# A minibinder against a cyanobacterial CHAD domain protein

The target is a CHAD domain-containing protein from Cyanophyceae. Its site is a mostly helical surface where acidic and basic side chains surround hydrophobic ones, and the binder is a 74-residue helical miniprotein. All structures and binding outcomes here are computed, with no measurements behind them.

Target sequence: MKNVTQNNAKTLGDWAYLAIEKHFYKTIKYENDVLKDQDPENLHQMRVGMRRLRSAATGFAPALELPKPAQEKKIGQIARTLGELRDLDVLMAALTDQYAPISPKKERATLEAALTTLAKHRSTIFKKIKKTLKSDRYFHFKESLNQWLKEPTYKPLAVMDIYDVLPDLLLPEVNRFFLQAGWMVGATVTPGDGGFHIELDQEKVEQALTAEGRNLHNLRKQAKRVRYQMSLFTEFYDPDYQAYLADMKMIQDILGYIQDTEVLGATLTNVLGEKFDLVLPNLAAQLAATRYQLWQDWAPLRDRYLQPETRQGFRLTLLHPNSAIANHRQSHTAVENTTPEESLEGKTENGDESDRPSDTSD

Starting binder sequence: DLLEAALAFLLRDPSPEEFLRFLRERGGEYSLDSRRFFRRVREERARTGREISAEDLRGYYRAVFAYEEARDDR

Structure prediction before any mutation:
Amino acid sequence: MKNVTQNNAKTLGDWAYLAIEKHFYKTIKYENDVLKDQDPENLHQMRVGMRRLRSAATGFAPALELPKPAQEKKIGQIARTLGELRDLDVLMAALTDQYAPISPKKERATLEAALTTLAKHRSTIFKKIKKTLKSDRYFHFKESLNQWLKEPTYKPLAVMDIYDVLPDLLLPEVNRFFLQAGWMVGATVTPGDGGFHIELDQEKVEQALTAEGRNLHNLRKQAKRVRYQMSLFTEFYDPDYQAYLADMKMIQDILGYIQDTEVLGATLTNVLGEKFDLVLPNLAAQLAATRYQLWQDWAPLRDRYLQPETRQGFRLTLLHPNSAIANHRQSHTAVENTTPEESLEGKTENGDESDRPSDTSD
Amino acid sequence: DLLEAALAFLLRDPSPEEFLRFLRERGGEYSLDSRRFFRRVREERARTGREISAEDLRGYYRAVFAYEEARDDR
Repeated sequence: MKNVTQNNAKTLGDWAYLAIEKHFYKTIKYENDVLKDQDPENLHQMRVGMRRLRSAATGFAPALELPKPAQEKKIGQIARTLGELRDLDVLMAALTDQYAPISPKKERATLEAALTTLAKHRSTIFKKIKKTLKSDRYFHFKESLNQWLKEPTYKPLAVMDIYDVLPDLLLPEVNRFFLQAGWMVGATVTPGDGGFHIELDQEKVEQALTAEGRNLHNLRKQAKRVRYQMSLFTEFYDPDYQAYLADMKMIQDILGYIQDTEVLGATLTNVLGEKFDLVLPNLAAQLAATRYQLWQDWAPLRDRYLQPETRQGFRLTLLHPNSAIANHRQSHTAVENTTPEESLEGKTENGDESDRPSDTSD
Repeated sequence: DLLEAALAFLLRDPSPEEFLRFLRERGGEYSLDSRRFFRRVREERARTGREISAEDLRGYYRAVFAYEEARDDR
């Protein structure tokens, strides 16, 4: 019945199946170790699996008929619960390692009291994880996806050769990314194509983030969507694709770290029962300085991606998947069954066969 | 500690390719959390006055993320 492997996968449906299978099994591999709460690496790996499973469900949605308990939104609810513990652990580590050591004695005592309260909150979130992993929702998610893997169901588009649809799967996300209002956060209107942004001092950066931070957050979220979609298809493309993918990760991380400082302030306000900047003015100054440093890292990357040449290069890369890369990998596998020493003579690879996509079907 | 070793190596101004090779050779199965690492890089830039060009910073981000993505895919 099912016979899809990486060596024989041809259609959109074949590749969707492989992605679902891989990330589902990675996810469930760690569930029991997560329940032990003895090594944060287990939660990290389960989150990676669940996040990638959700991305596969979303990114292959045109080909997939997933059962209701395993649809993208249901996967997302489980993934969000796992992410809450990670987010809290990252926040507590930042307070402990980065901010408390350089804070005045009075503020350090307040931060330590807040950390004690956050540790109780951590316990509550972990109980929520245990409840989620033992819940009917999680059970039905697993059972329905196990059954789907035995007898997969697809939408009609699944029969198309993957190379015929790769740009269509990727370009909508990238086009939304290019049109985000967040690109213009902090902009000064100037005549001409390249004059959107000037260097801002720290006060102006804070004003821009206060006034327009929602738009920057939405840009970060769209960069995340582009990154996850691109991560599904790395093997179909040349190294320029990987460079753009890494830039999406960098955008996601820099803007995410800015967001983390705002989440930290909001969290401390909630825990302390009053505005944190009144109780912890040194921390507030440190967070503002951190945002300014991150803005200085963001600005050149933002400016690069506002250049028409960069955007055109990105679109052109996505339009030209390279079936020779996949075929080259298969040829190297066959060559490994022979003596390869004479095949080591260097040549510039990539691009020799990029204009000849595979149209072999099932 | 991979984080401290990676920071010390980066301060010698390696190329991004050299830095990725260092991570693969030294890191083994150890994690290098990009959030913690680049926080430390920013702290060292502030302390020493050392500038890292935007191009180099992008290259180092690419190296760390390639290392962590490969590790997470195993």

From the binder's helix 3, R35 lies against target V90 and Y257 and forms a salt bridge with D260, while R39, R42 and R45 meet target Q98, L294 and D297, respectively. From helix 4, L57, R58 and Y61 gather around target M250, with R62 and F65 farther along near target A246 and K249.

## Helix 4 around target M250 and R304

Step 1. The R58->Q/R62->S/R74->K variant is predicted to be a stronger binder than the starting design. Binder R58 and R62 each pair with target D247, but both also sit near the positive target R304. Q58 stays against target M250 and hydrogen-bonds to R304, S62 only grazes target A246, and position 74 has no lasting contact either way. The pose shifts, and binder R42 picks up target Q293. Relief of charge repulsion plausibly outweighs the lost salt bridges, though no single mutation can take the credit. All three are carried forward.

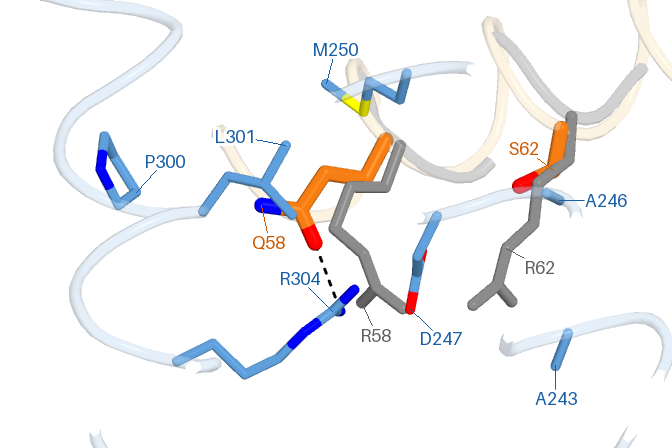
R58->Q/R62->S near target D247, M250 and R304, with old side chains gray, new ones orange and target residues blue. Each close-up shows one of several predicted models, with close polar atoms joined by dashes; some don't hold up in repeat predictions, and the text doesn't count them.

Step 2. Modelled binding after A54->I/Q58->R is far weaker, and the binder has no reliable placement. Isoleucine may crowd target P300, where binder A54 rests, while arginine returns a positive charge to the neighborhood of target R304. Neither is kept.

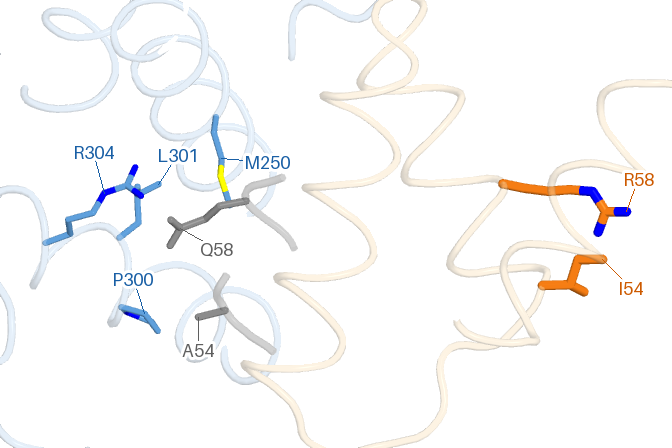
A54->I/Q58->R laid onto the earlier pose, beside target M250, P300 and R304.

## Helix 3 and the binder's C-terminal end

Step 3. Against the best design so far, R35->F/R45->K likely loses heavily on predicted binding. No convincing complex emerges. Phenylalanine cannot replace binder R35's salt bridge to target D260, and lysine may reach target D297 less well than R45 does. Both arginines stay.

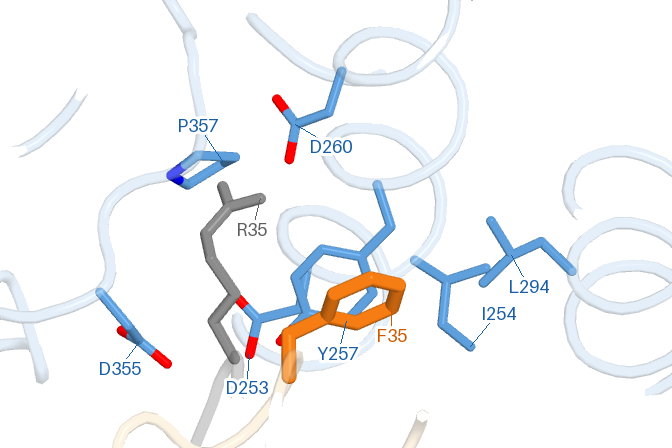
R35->F laid onto the earlier pose, among target I254, Y257 and D260.

Step 4. Predicted affinity for the R35->Y/D73->S variant drops sharply, leaving the pose uncertain, and it is set aside. Binder D73 only brushes target K22, so position 35 is the likelier cause. Tyrosine could pack against target Y257, but it offers no charge to D260.

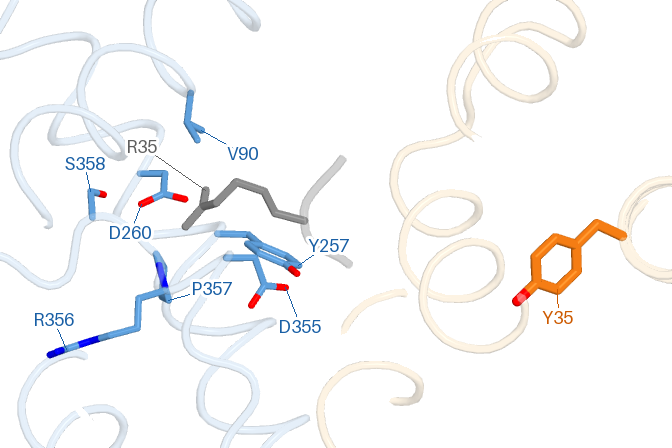
R35->Y laid onto the earlier pose, near target V90, Y257 and D260.

Step 5. The R42->K/D73->T variant is computed to be a much weaker binder, with no dependable pose, and is dropped. Binder R42 lies along target Q293 and L294 and makes a backbone hydrogen bond with Q293. Lysine preserves the charge, so any loss at this position probably reflects arginine's reach and its flat, hydrogen-bonding guanidinium group.

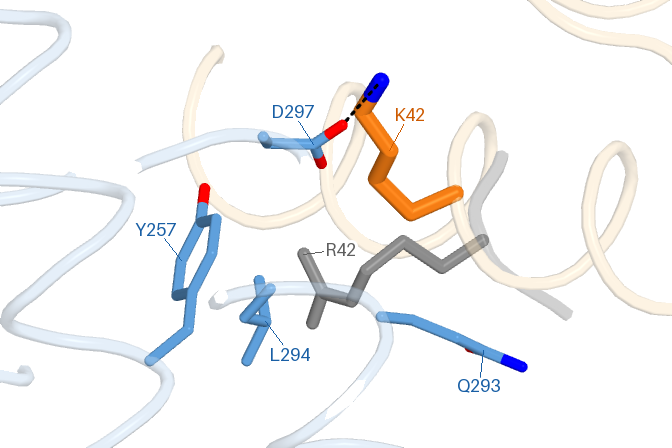
R42->K beside target Y257, Q293, L294 and D297.

Step 6. Binding after A70->L/D73->E/K74->R is predicted to be weaker. Binder A70 and D73 make glancing contact with target E342 and K22, respectively, whereas none of the new residues holds a contact. Elsewhere, binder R42 gains target Y257 and R35 loses target V90. These small changes do not clearly explain the loss, and the mutations are not kept.

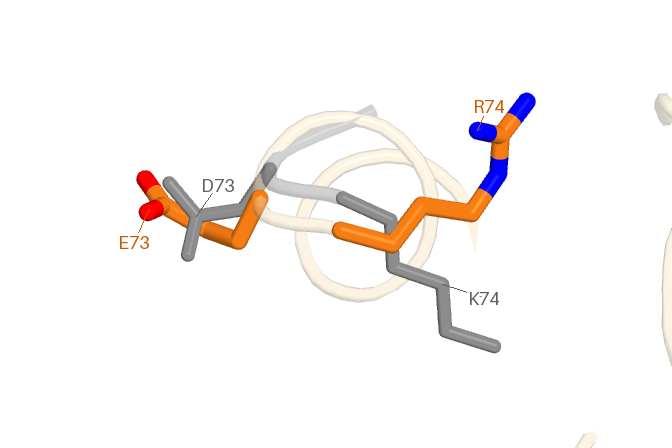
D73->E/K74->R with the old binder laid onto the new pose and no target residue near enough to draw.

Step 7. Against the best design so far, R35->K/R42->E/Y61->L is expected to lose badly on binding. The binder cannot be placed with confidence, and the variant is discarded. Lysine shortens the reach to target D260, glutamate brings negative charge near target D297, and leucine removes the ring lying on target M250 and Y257. Any of these could contribute.

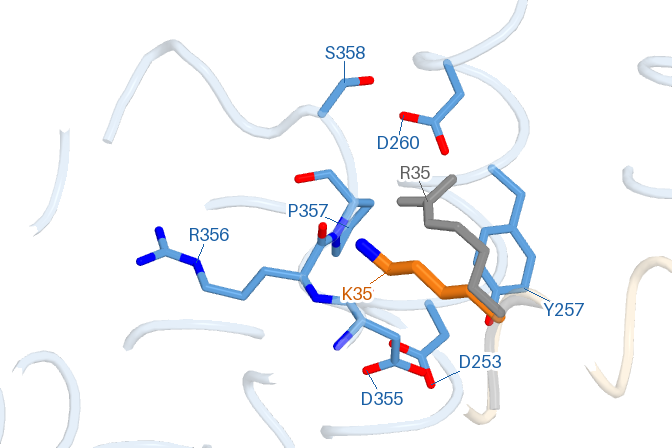
R35->K laid onto the earlier pose, near target D253, Y257 and D260.

Step 8. Predicted affinity for the D33->F/R42->F/D73->W variant falls steeply, with no well-defined complex, so it too is dropped. Binder D33 pairs with target R86 in the starting design but has no stable partner in the best design so far, and D73 is peripheral. Losing R42's polar contact with target Q293 is a reasonable suspect, though three new aromatics could also disturb the binder itself.

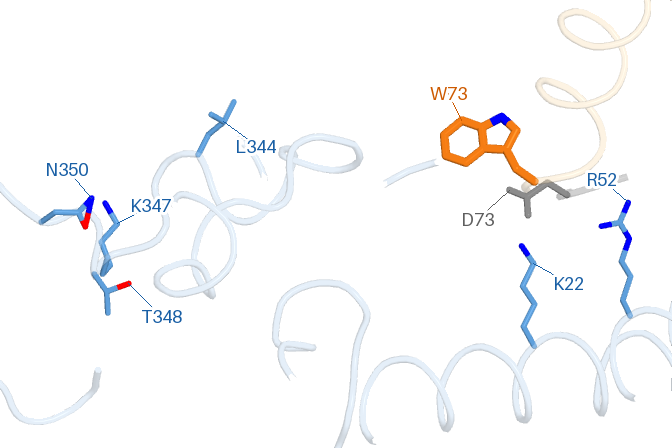
D73->W near target K22, R52, L344 and K347.

Step 9. The S34->N/K74->R variant is modelled as a far weaker binder, its position unresolved, and is not kept. Binder S34 hydrogen-bonds to target D355, and the longer asparagine may not suit that geometry. R74 is compatible with a defined pose at the start and in step 6, which points toward position 34 without isolating it.

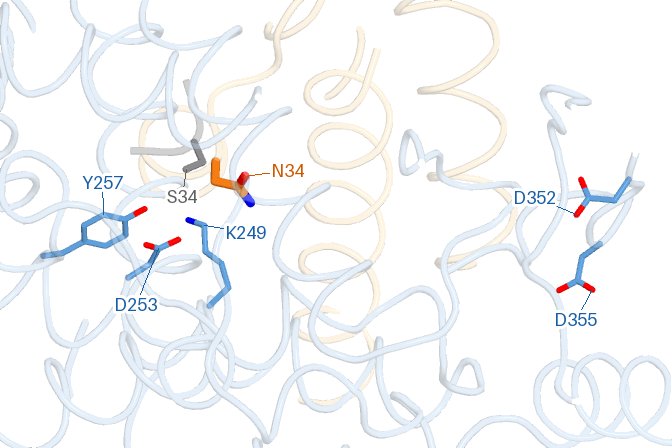
S34->N among target D253, Y257 and D355.

## Along helix 4 and its flanks

Step 10. Computed binding after F38->I/Q58->L is much weaker, and no trustworthy pose remains. Leucine cannot make binder Q58's hydrogen bond to target R304. Binder F38 has no persistent target contact, so its replacement might act through the binder's own packing. Both mutations are left behind.

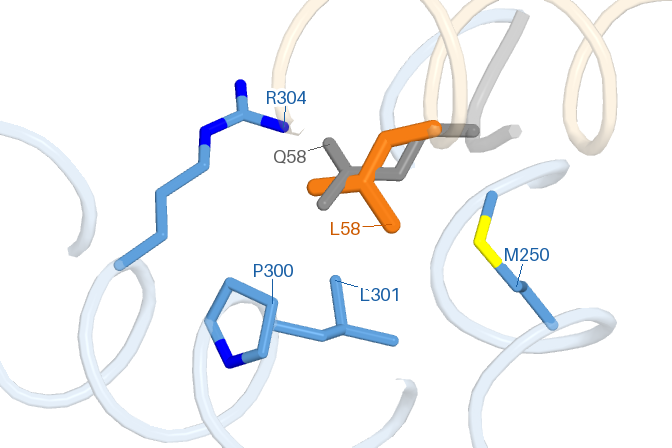
Q58->L beside target M250, P300, L301 and R304.

Step 11. Against the best design so far, S62->R/F65->W likely wins on predicted binding. Binder R62 recovers its salt bridge to target D247, despite lying near R304 again, and W65 covers target L245, A246 and K249 as phenylalanine does. The pose shifts, taking binder R35 off target V90 and L57 off target M250. Arginine at 62 may be worthwhile once 58 is neutral, or the larger ring may pack better. Both mutations are carried forward.

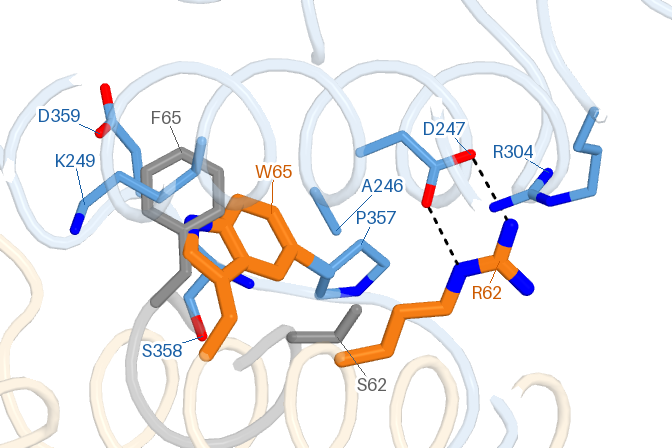
S62->R/F65->W near target A246, D247, K249 and R304.

Step 12. Predicted affinity for the R45->Q/A54->D/D72->R variant goes far down, with no credible placement, and it is rejected. Glutamine gives up binder R45's salt bridge to target D297, and aspartate puts a charge where A54 meets the nonpolar target P300. Both look costlier than changing binder D72, which has no regular target partner.

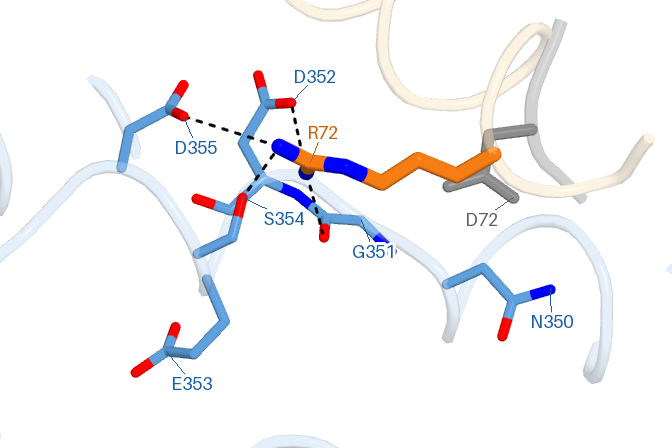
D72->R beside the target stretch from N350 to D355.

Step 13. The R24->L/Q58->A variant is predicted to be a much weaker binder than the best design so far. Binder Q58 rests on target M250 and L301 and hydrogen-bonds to R304, whereas alanine only skims D247, M250 and R304. In the shifted pose, binder Y61 loses target I254, although R35 regains target V90 and L57 regains target M250. Position 24 makes no sustained contact either way, so the truncation at 58 is the more direct explanation. R24 and Q58 stay.

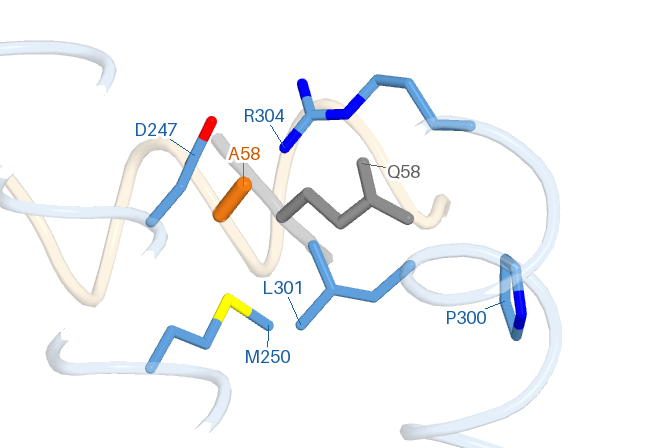
Q58->A among target D247, M250, L301 and R304.

Step 14. Binding after W65->Y/A66->Y is predicted to be stronger. Binder Y65 keeps the packing on target L245, A246 and K249, while Y66 reaches target Q242 from a position where alanine has no stable contact. The pose shifts too. A wider interface is a plausible reason for the gain, though the two tyrosines are not tested separately. Both are carried forward.

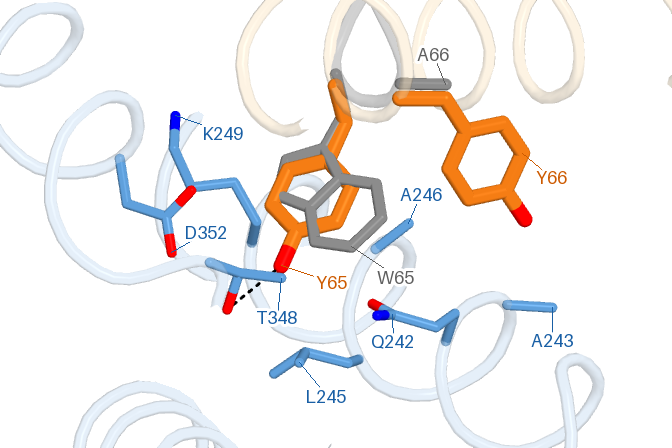
W65->Y/A66->Y against target Q242, L245, A246 and K249.

## Charged contacts across both helices

Step 15. Against the best design so far, R42->M/R62->K likely loses by a wide margin on modelled binding. The pose is indeterminate, and neither mutation is kept. Methionine might mimic binder R42's packing on target L294 but lacks its polar head, and lysine may pair with target D247 less effectively than R62.

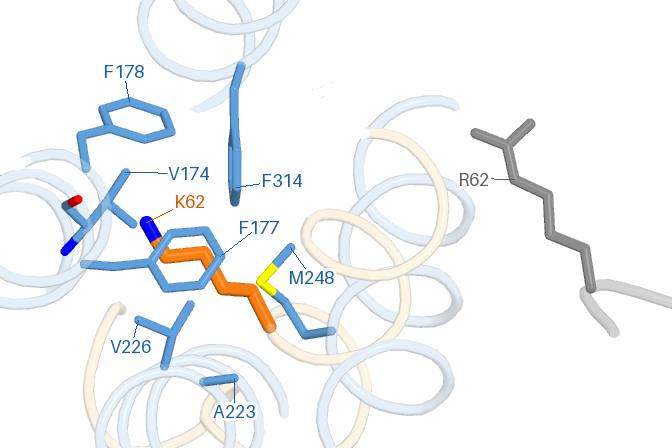
R62->K laid onto the earlier pose, with target F177, F178, V226 and M248 drawn.

Step 16. Predicted affinity for the R35->V/Q58->L variant goes down markedly, and it is set aside. Binder V35 still touches target Y257 and L58 leans on target R304, but the salt bridge to D260 and the hydrogen bond to R304 are gone. As the pose moves, binder R42 and Y61 gain polar contacts with target D297 and D253, while R39, L57 and Y61 lose packing on target Q98, D297 and I254. Hydrophobic contact seems a poor substitute for the lost polar pairings.

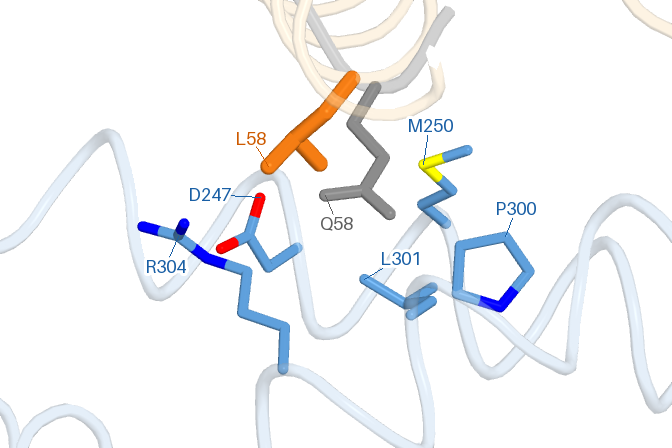
Q58->L near target D247, M250, L301 and R304.

Step 17. The R45->K/A46->E/D72->G variant is about the same as the best design so far in predicted binding. Binder K45 barely reaches target D297, but the pose shifts so that R42 forms a salt bridge and Y61 a hydrogen bond with that aspartate, perhaps compensating. Binder E46, like alanine, just brushes target Q293, G72 grazes target E342 and S343, and Y65 loses target L245. The mutations are not adopted.

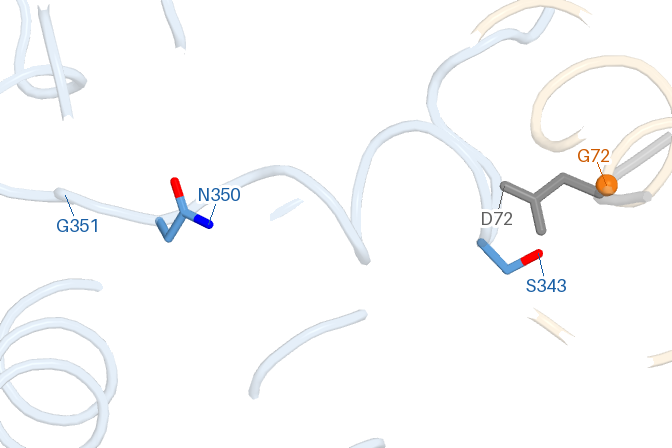
D72->G near target S343, N350 and G351.

## What this target wants from a binder

The best design overall comes from step 14. It differs from the start by R58->Q/F65->Y/A66->Y/R74->K and is predicted to bind far better, with a confidently modelled interface.

Final binder sequence: DLLEAALAFLLRDPSPEEFLRFLRERGGEYSLDSRRFFRRVREERARTGREISAEDLQGYYRAVYYYEEARDDK

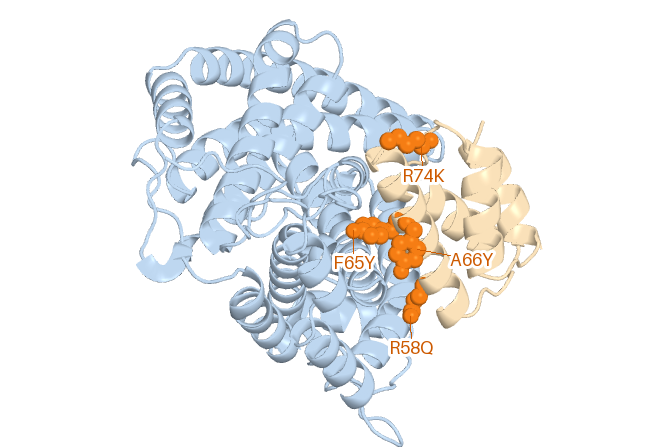
The final complex, with the target pale blue, the binder pale orange and side chains that differ from the start as orange spheres.

On the binder's helix 3, the predictions favor arginines that combine packing with polar contact. R35 lies on target Y257 and pairs with D260, R39 meets target Q98, and R42 covers target L294. Every variant replacing R35 or R42 fares far worse, though always alongside other mutations. Target D297 seems to want a positive partner, which R45 supplies and R42 may be able to take over.

On helix 4, they favor a small A54 against target P300, with L57 on target D297 and an aromatic Y61 over target M250 and I254. Position 58 does best as glutamine, neutral yet able to hydrogen-bond to target R304, leaving R62 to pair with target D247. Tyrosines at 65 and 66 extend the packing from target K249 to Q242.

The predictions argue against trading these polar pairings for purely hydrophobic contact, putting positive charges at both 58 and 62, or adding bulk or charge at 54. They also caution against assuming that lysine can stand in for an interface arginine.